A glutamate in a loop of UPF0235 protein CK551_01920, from Planctomycetota, is surrounded by heavy-chain side chains in the starting model of an antibody Fv bound to it. All structures and changes in binding described here are computed, not measured.

Target sequence, possibly a single domain: MPKIALHPDGLVLSIRVQPGARKNSIHGVHDGALKVSVQAAPEDGKANDAIMELLKKSLSIKRNQIEMLSGQTSRNKKILIRELKLEELAQKIHTLI

Starting Fv: VH: QVQLQQSGPELVRPGASVKISCKASGYTFTNYHMNWVKQRPGQGLEWIGWISPRSGNTKYNEKFKGKATLTVDKSSSTAFMQLSSLTSEDSAVYFCATQEIQGLTYWGQGTTVTVSS VL: DIVMTQAAFSNPVTLGTSASISCRSSKSVTFDDGNTLLYWYLQRPGQSPQLLIYRASIRFSGVPDRFSGSGSGTDFALRISRVEAEDVGVYYCGQGLYNPDTFGTGTKLELK

Numbering is sequential along each chain; H: and L: mark the heavy and light chains, and target residues have no prefix. The glutamate is Glu83. The starting Fv is the first baseline, and mutations are carried forward only when a candidate displaces the baseline.

The first candidate, with glycine in place of H:Ser55, proline of H:Asn57, tryptophan of L:Phe31 and serine of L:Asn99, ranks far worse. Both CDR-H2 residues hydrogen-bonded to Glu83, which neither new side chain can do. No reliable bound structure emerges, so this explanation is an inference.

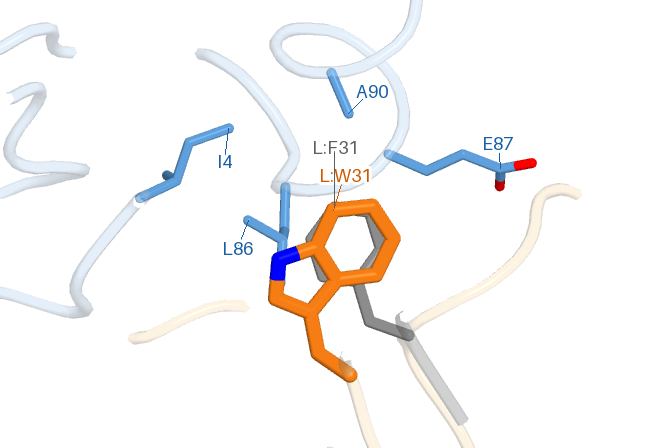
Tryptophan in place of L:Phe31 near Leu86 and Ala90, with old side chains gray, new ones orange and the target blue. These views use one predicted model apiece and draw its polar contacts as dashes; only those that persist from model to model count as bonds in the text.

Lysine in place of H:Ser55, with arginines in place of H:Glu100 and L:Leu37, is predicted to be severely damaging. The latter two positions lay against Pro8 and Leu86, nonpolar surfaces that may accommodate positive charge poorly. The placement of the Fv becomes uncertain.

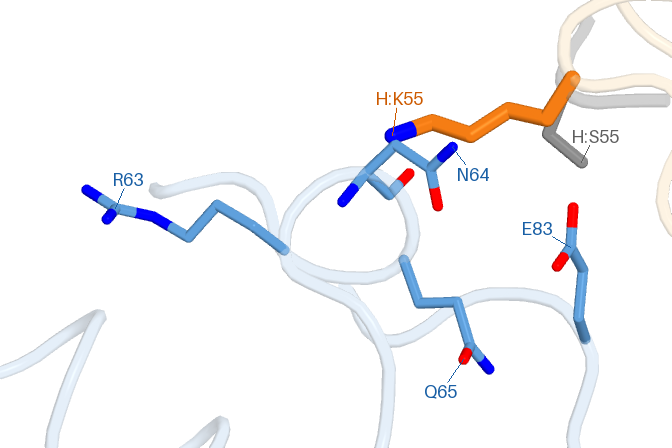
Lysine in place of H:Ser55, overlaid near Asn64 and Glu83.

Histidine in place of H:Tyr32, isoleucines of H:Ser55 and H:Glu100, and phenylalanine of H:Ile101 rank much worse, with no dependable model. Isoleucine cannot supply the serine's hydrogen bond to Glu83, while the other mutations alter contacts with Leu6 and Pro8.

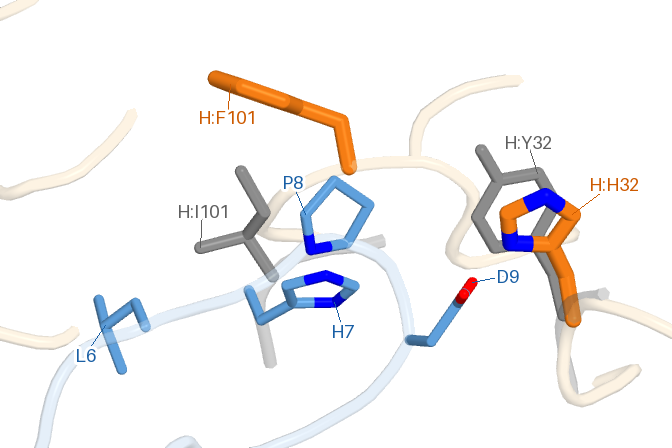
Phenylalanine in place of H:Ile101 and histidine of H:Tyr32, overlaid near Leu6 and Pro8.

With asparagine in place of H:Trp50, lysine of H:Ser52, leucine of L:Phe31 and tryptophan of L:Asn99, predicted binding is far weaker. The complex is poorly defined, perhaps because Glu83 loses both an aromatic wall and a hydroxyl partner, and Glu88 its asparagine partner.

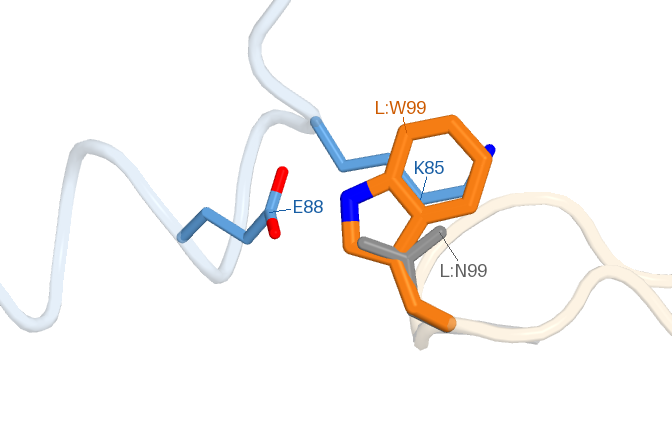
Tryptophan in place of L:Asn99, overlaid near Lys85 and Glu88.

Glutamine in place of L:Arg55, lysine of L:Gly96 and threonine of L:Leu97 also rank far worse, leaving the orientation unresolved. The CDR-L3 glycine's backbone hydrogen-bonded to Lys85, so a lysine here could crowd and repel it. Threonine offers Leu86 less hydrocarbon than leucine did.

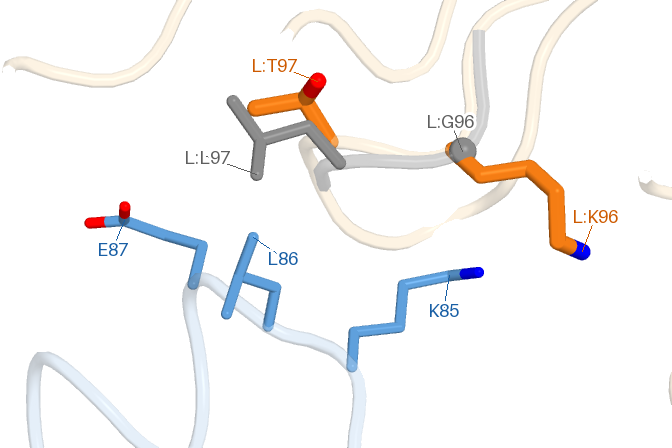
Threonine in place of L:Leu97 and lysine of L:Gly96, overlaid near Lys85 and Leu86.

The next candidate, carrying serines in place of H:Asn31 and L:Asn99, isoleucine of H:Glu100 and alanine of L:Tyr98, is predicted to bind much more weakly. It trims the CDR-L3 side chains that met Lys85, Glu87 and Glu88, but yields no trustworthy structure to show whether that is the cause.

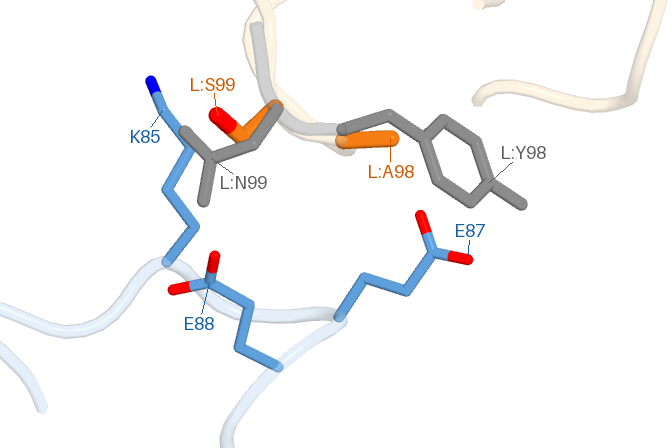
Serine in place of L:Asn99 and alanine of L:Tyr98, near Lys85, Glu87 and Glu88.

Asparagine in place of H:Gln102, leucine of L:Phe31, lysine of L:Arg55 and valine of L:Tyr98 are together predicted to be highly damaging. The CDR-H3 glutamine hydrogen-bonded to the backbone of Leu84, which the shorter asparagine may not reach. The model is too uncertain to tell.

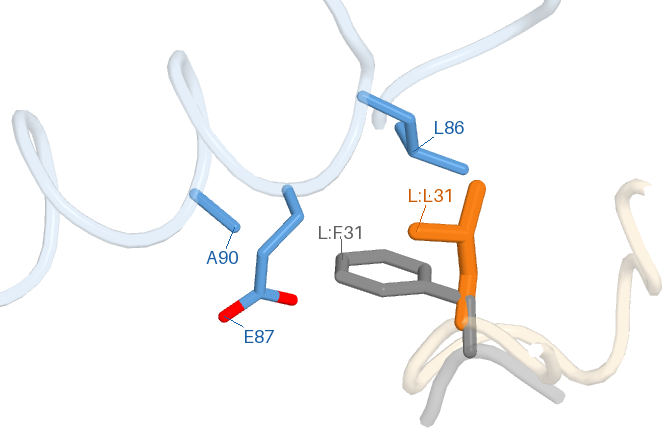
Leucine in place of L:Phe31, overlaid near Leu86 and Ala90.

Tyrosine in place of H:Ser55, leucine of L:Phe31, aspartate of L:Asn35 and arginine of L:Gly96 rank far below the baseline. No convincing complex forms; plausibly, tyrosine is too bulky beside Glu83 and arginine is unwelcome beside Lys85.

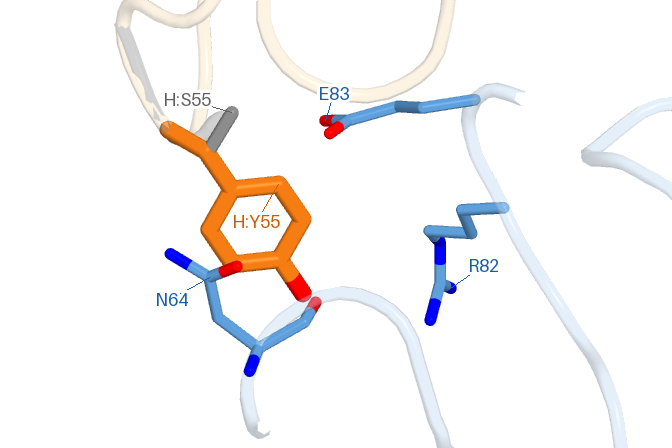
Tyrosine in place of H:Ser55, overlaid near Arg82 and Glu83.

Glutamates in place of H:Gln99, H:Ile101 and L:Gly34, with tyrosine in place of L:Phe31, are predicted to be advantageous. In CDR-L1, L:Glu34 forms a salt bridge with Lys3 where glycine made no steady contact, and tyrosine keeps an aromatic ring against Leu86 and Ala90. H:Glu101 still rests on Leu6, while H:Glu99 only grazes Pro8. Elsewhere, H:Arg54 pairs with Asp9, and L:Asn35 engages Leu86 and the backbone of Ile4. The added charge pairing may explain the gain, though no mutation is isolated. This becomes the baseline.

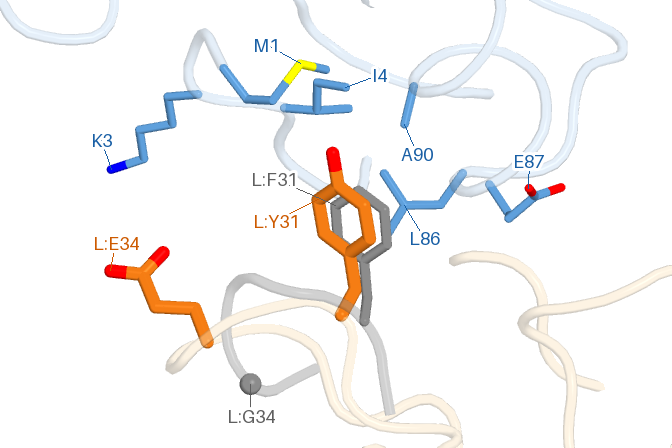
Tyrosine in place of L:Phe31 and glutamate of L:Gly34, near Lys3, Leu86 and Ala90.

Phenylalanine in place of H:Trp50, alanine of H:Glu101, histidine of L:Tyr31 and arginine of L:Leu97 rank far worse, without a settled binding mode. Both light-chain mutations make the cover over Leu86 more polar, which probably suits it poorly.

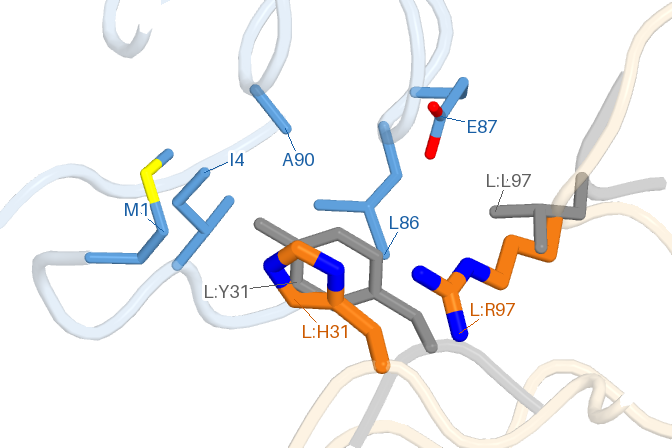
Histidine in place of L:Tyr31 and arginine of L:Leu97, near Leu86 and Ala90.

A candidate with phenylalanine in place of H:Asn31, glutamine of H:Glu101, histidine of L:Arg55 and leucine of L:Asp101 is predicted to bind more weakly. Leucine touches Lys85 but cannot keep aspartate's salt bridge, and H:Gln101 only brushes Leu6. Lys85 loses its contacts with L:Gly96 and L:Asn99, and its new bonds to H:Glu99 and the H:Gln102 backbone apparently do not compensate.

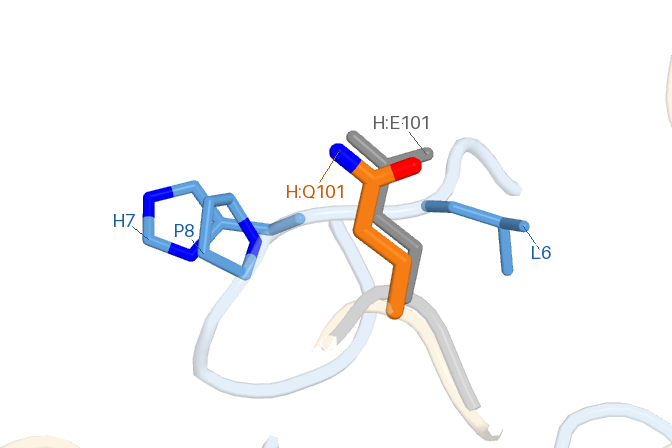
Glutamine in place of H:Glu101, near Leu6, His7 and Pro8.

Leucine in place of H:His33, with serines in place of L:Asn99 and L:Asp101, ranks better and becomes the baseline. L:Ser101 hydrogen-bonds to Lys85, so a neutral polar partner seems sufficient there. H:Leu33 and L:Ser99 make only faint contacts, while H:Tyr32 gains contact with Asp9 and H:Asn57 settles against Lys62. These mixed changes do not clearly explain the gain.

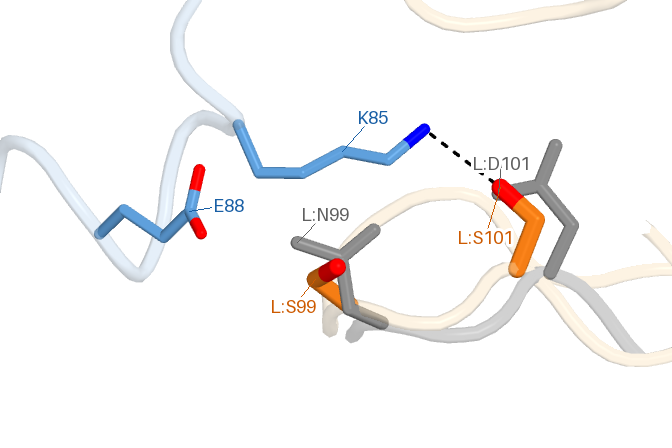
Serines in place of L:Asn99 and L:Asp101, near Lys85 and Glu88.

Asparagine in place of H:Leu33, arginine of H:Ser52, tyrosine of H:Glu100 and glutamine of H:Glu101 are predicted to weaken binding greatly, and no credible complex results. Although its charge complements Glu83, arginine may be too large for the space from which serine bonded to it.

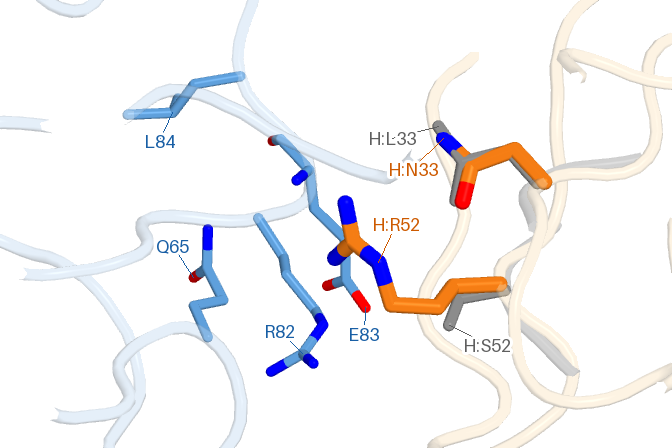
Arginine in place of H:Ser52 and asparagine of H:Leu33, overlaid near Arg82 and Glu83.

With serine in place of H:Asn31, isoleucine of H:Glu100, glutamate of H:Gly103 and alanine of L:Tyr98, the Fv is predicted to bind more tightly, making this the baseline. Isoleucine lies against the nonpolar ring of Pro8, which glutamate had come to touch only lightly. Alanine still meets Glu87, H:Ser31 skims Asp9, and H:Glu103 makes no steady contact. Salt bridges join L:Lys27 to Glu87 and H:Glu99 to Lys85, and H:Arg54 bonds to the Asn64 backbone, although H:Glu101 leaves Leu6. All the sixth candidate's mutations are now present, suggesting that their effect depends on the surrounding sequence.

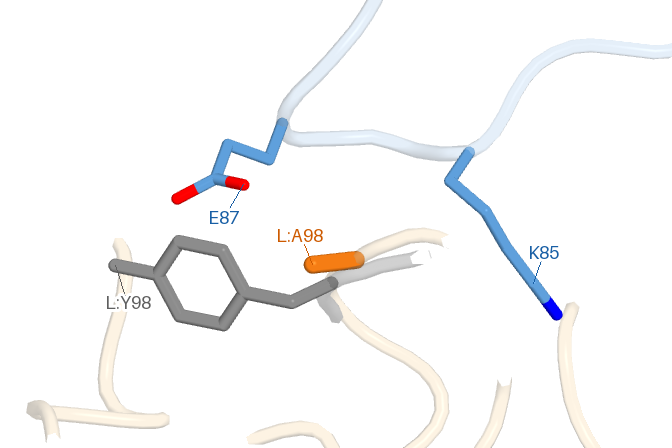
Alanine in place of L:Tyr98, near Lys85 and Glu87.

Isoleucine in place of H:Ser31, histidine of H:Tyr32, arginine of L:Gly96 and tyrosine of L:Leu97 rank far worse. The Fv is modelled in a different position, with the CDR-H1 pair moving from Pro8 and Asp9 to Leu69 and Gln72, and the CDR-L3 pair from Lys85, Leu86 and Glu87 to Leu6 and Pro8. The larger CDR-L3 side chains may not fit the original site.

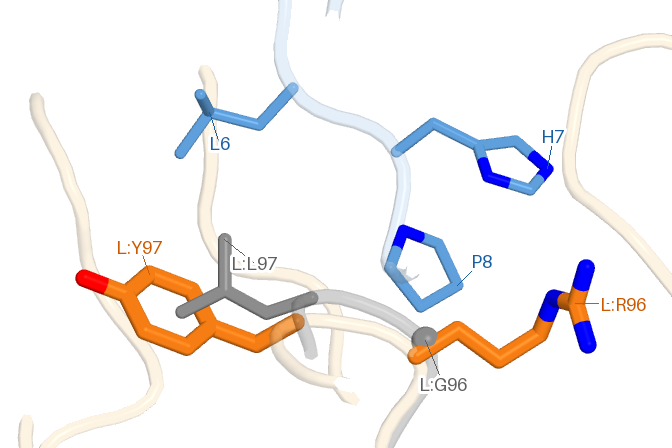
Tyrosine in place of L:Leu97 and arginine of L:Gly96 near Leu6 and Pro8, with the old binder overlaid on the new pose.

The best design is the fourteenth candidate, which combines the mutations of the ninth and twelfth with its own. It ranks far better than the start, and its interface is predicted with confidence.

Final Fv: VH: QVQLQQSGPELVRPGASVKISCKASGYTFTSYLMNWVKQRPGQGLEWIGWISPRSGNTKYNEKFKGKATLTVDKSSSTAFMQLSSLTSEDSAVYFCATEIEQELTYWGQGTTVTVSS VL: DIVMTQAAFSNPVTLGTSASISCRSSKSVTYDDENTLLYWYLQRPGQSPQLLIYRASIRFSGVPDRFSGSGSGTDFALRISRVEAEDVGVYYCGQGLASPSTFGTGTKLELK

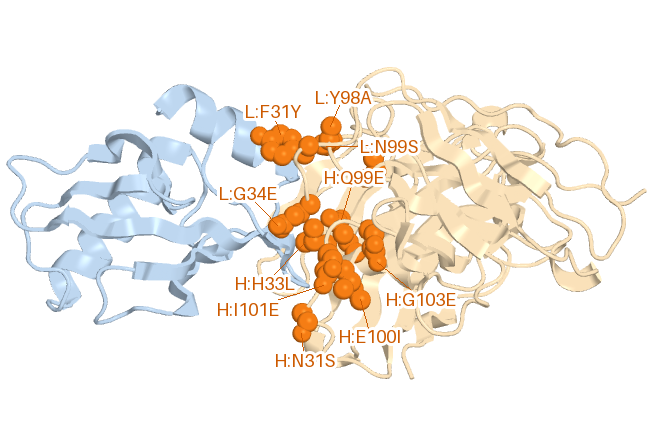
The final complex, with the target pale blue, the binder pale orange and mutated side chains as orange spheres.

The predictions favor surrounding Glu83 with the ring of H:Trp50 and compact hydrogen-bond donors at H:Ser52, H:Ser55 and H:Asn57. They favor aromatic or aliphatic cover for Leu86 from L:Tyr31, L:Leu37 and L:Leu97, and for Pro8 from H:Tyr32 and H:Ile100, with H:Gln102 long enough to reach the target backbone. Charged partners suit the remaining sites: L:Glu34 for Lys3, L:Lys27 for Glu87, H:Lys59 for Glu88, and H:Glu99, helped by the L:Ser101 hydroxyl, for Lys85. They disfavor replacing the serines beside Glu83, placing long basic side chains at L:Gly96 and making the cover over Leu86 more polar, although every such mutation was assessed in combination with others.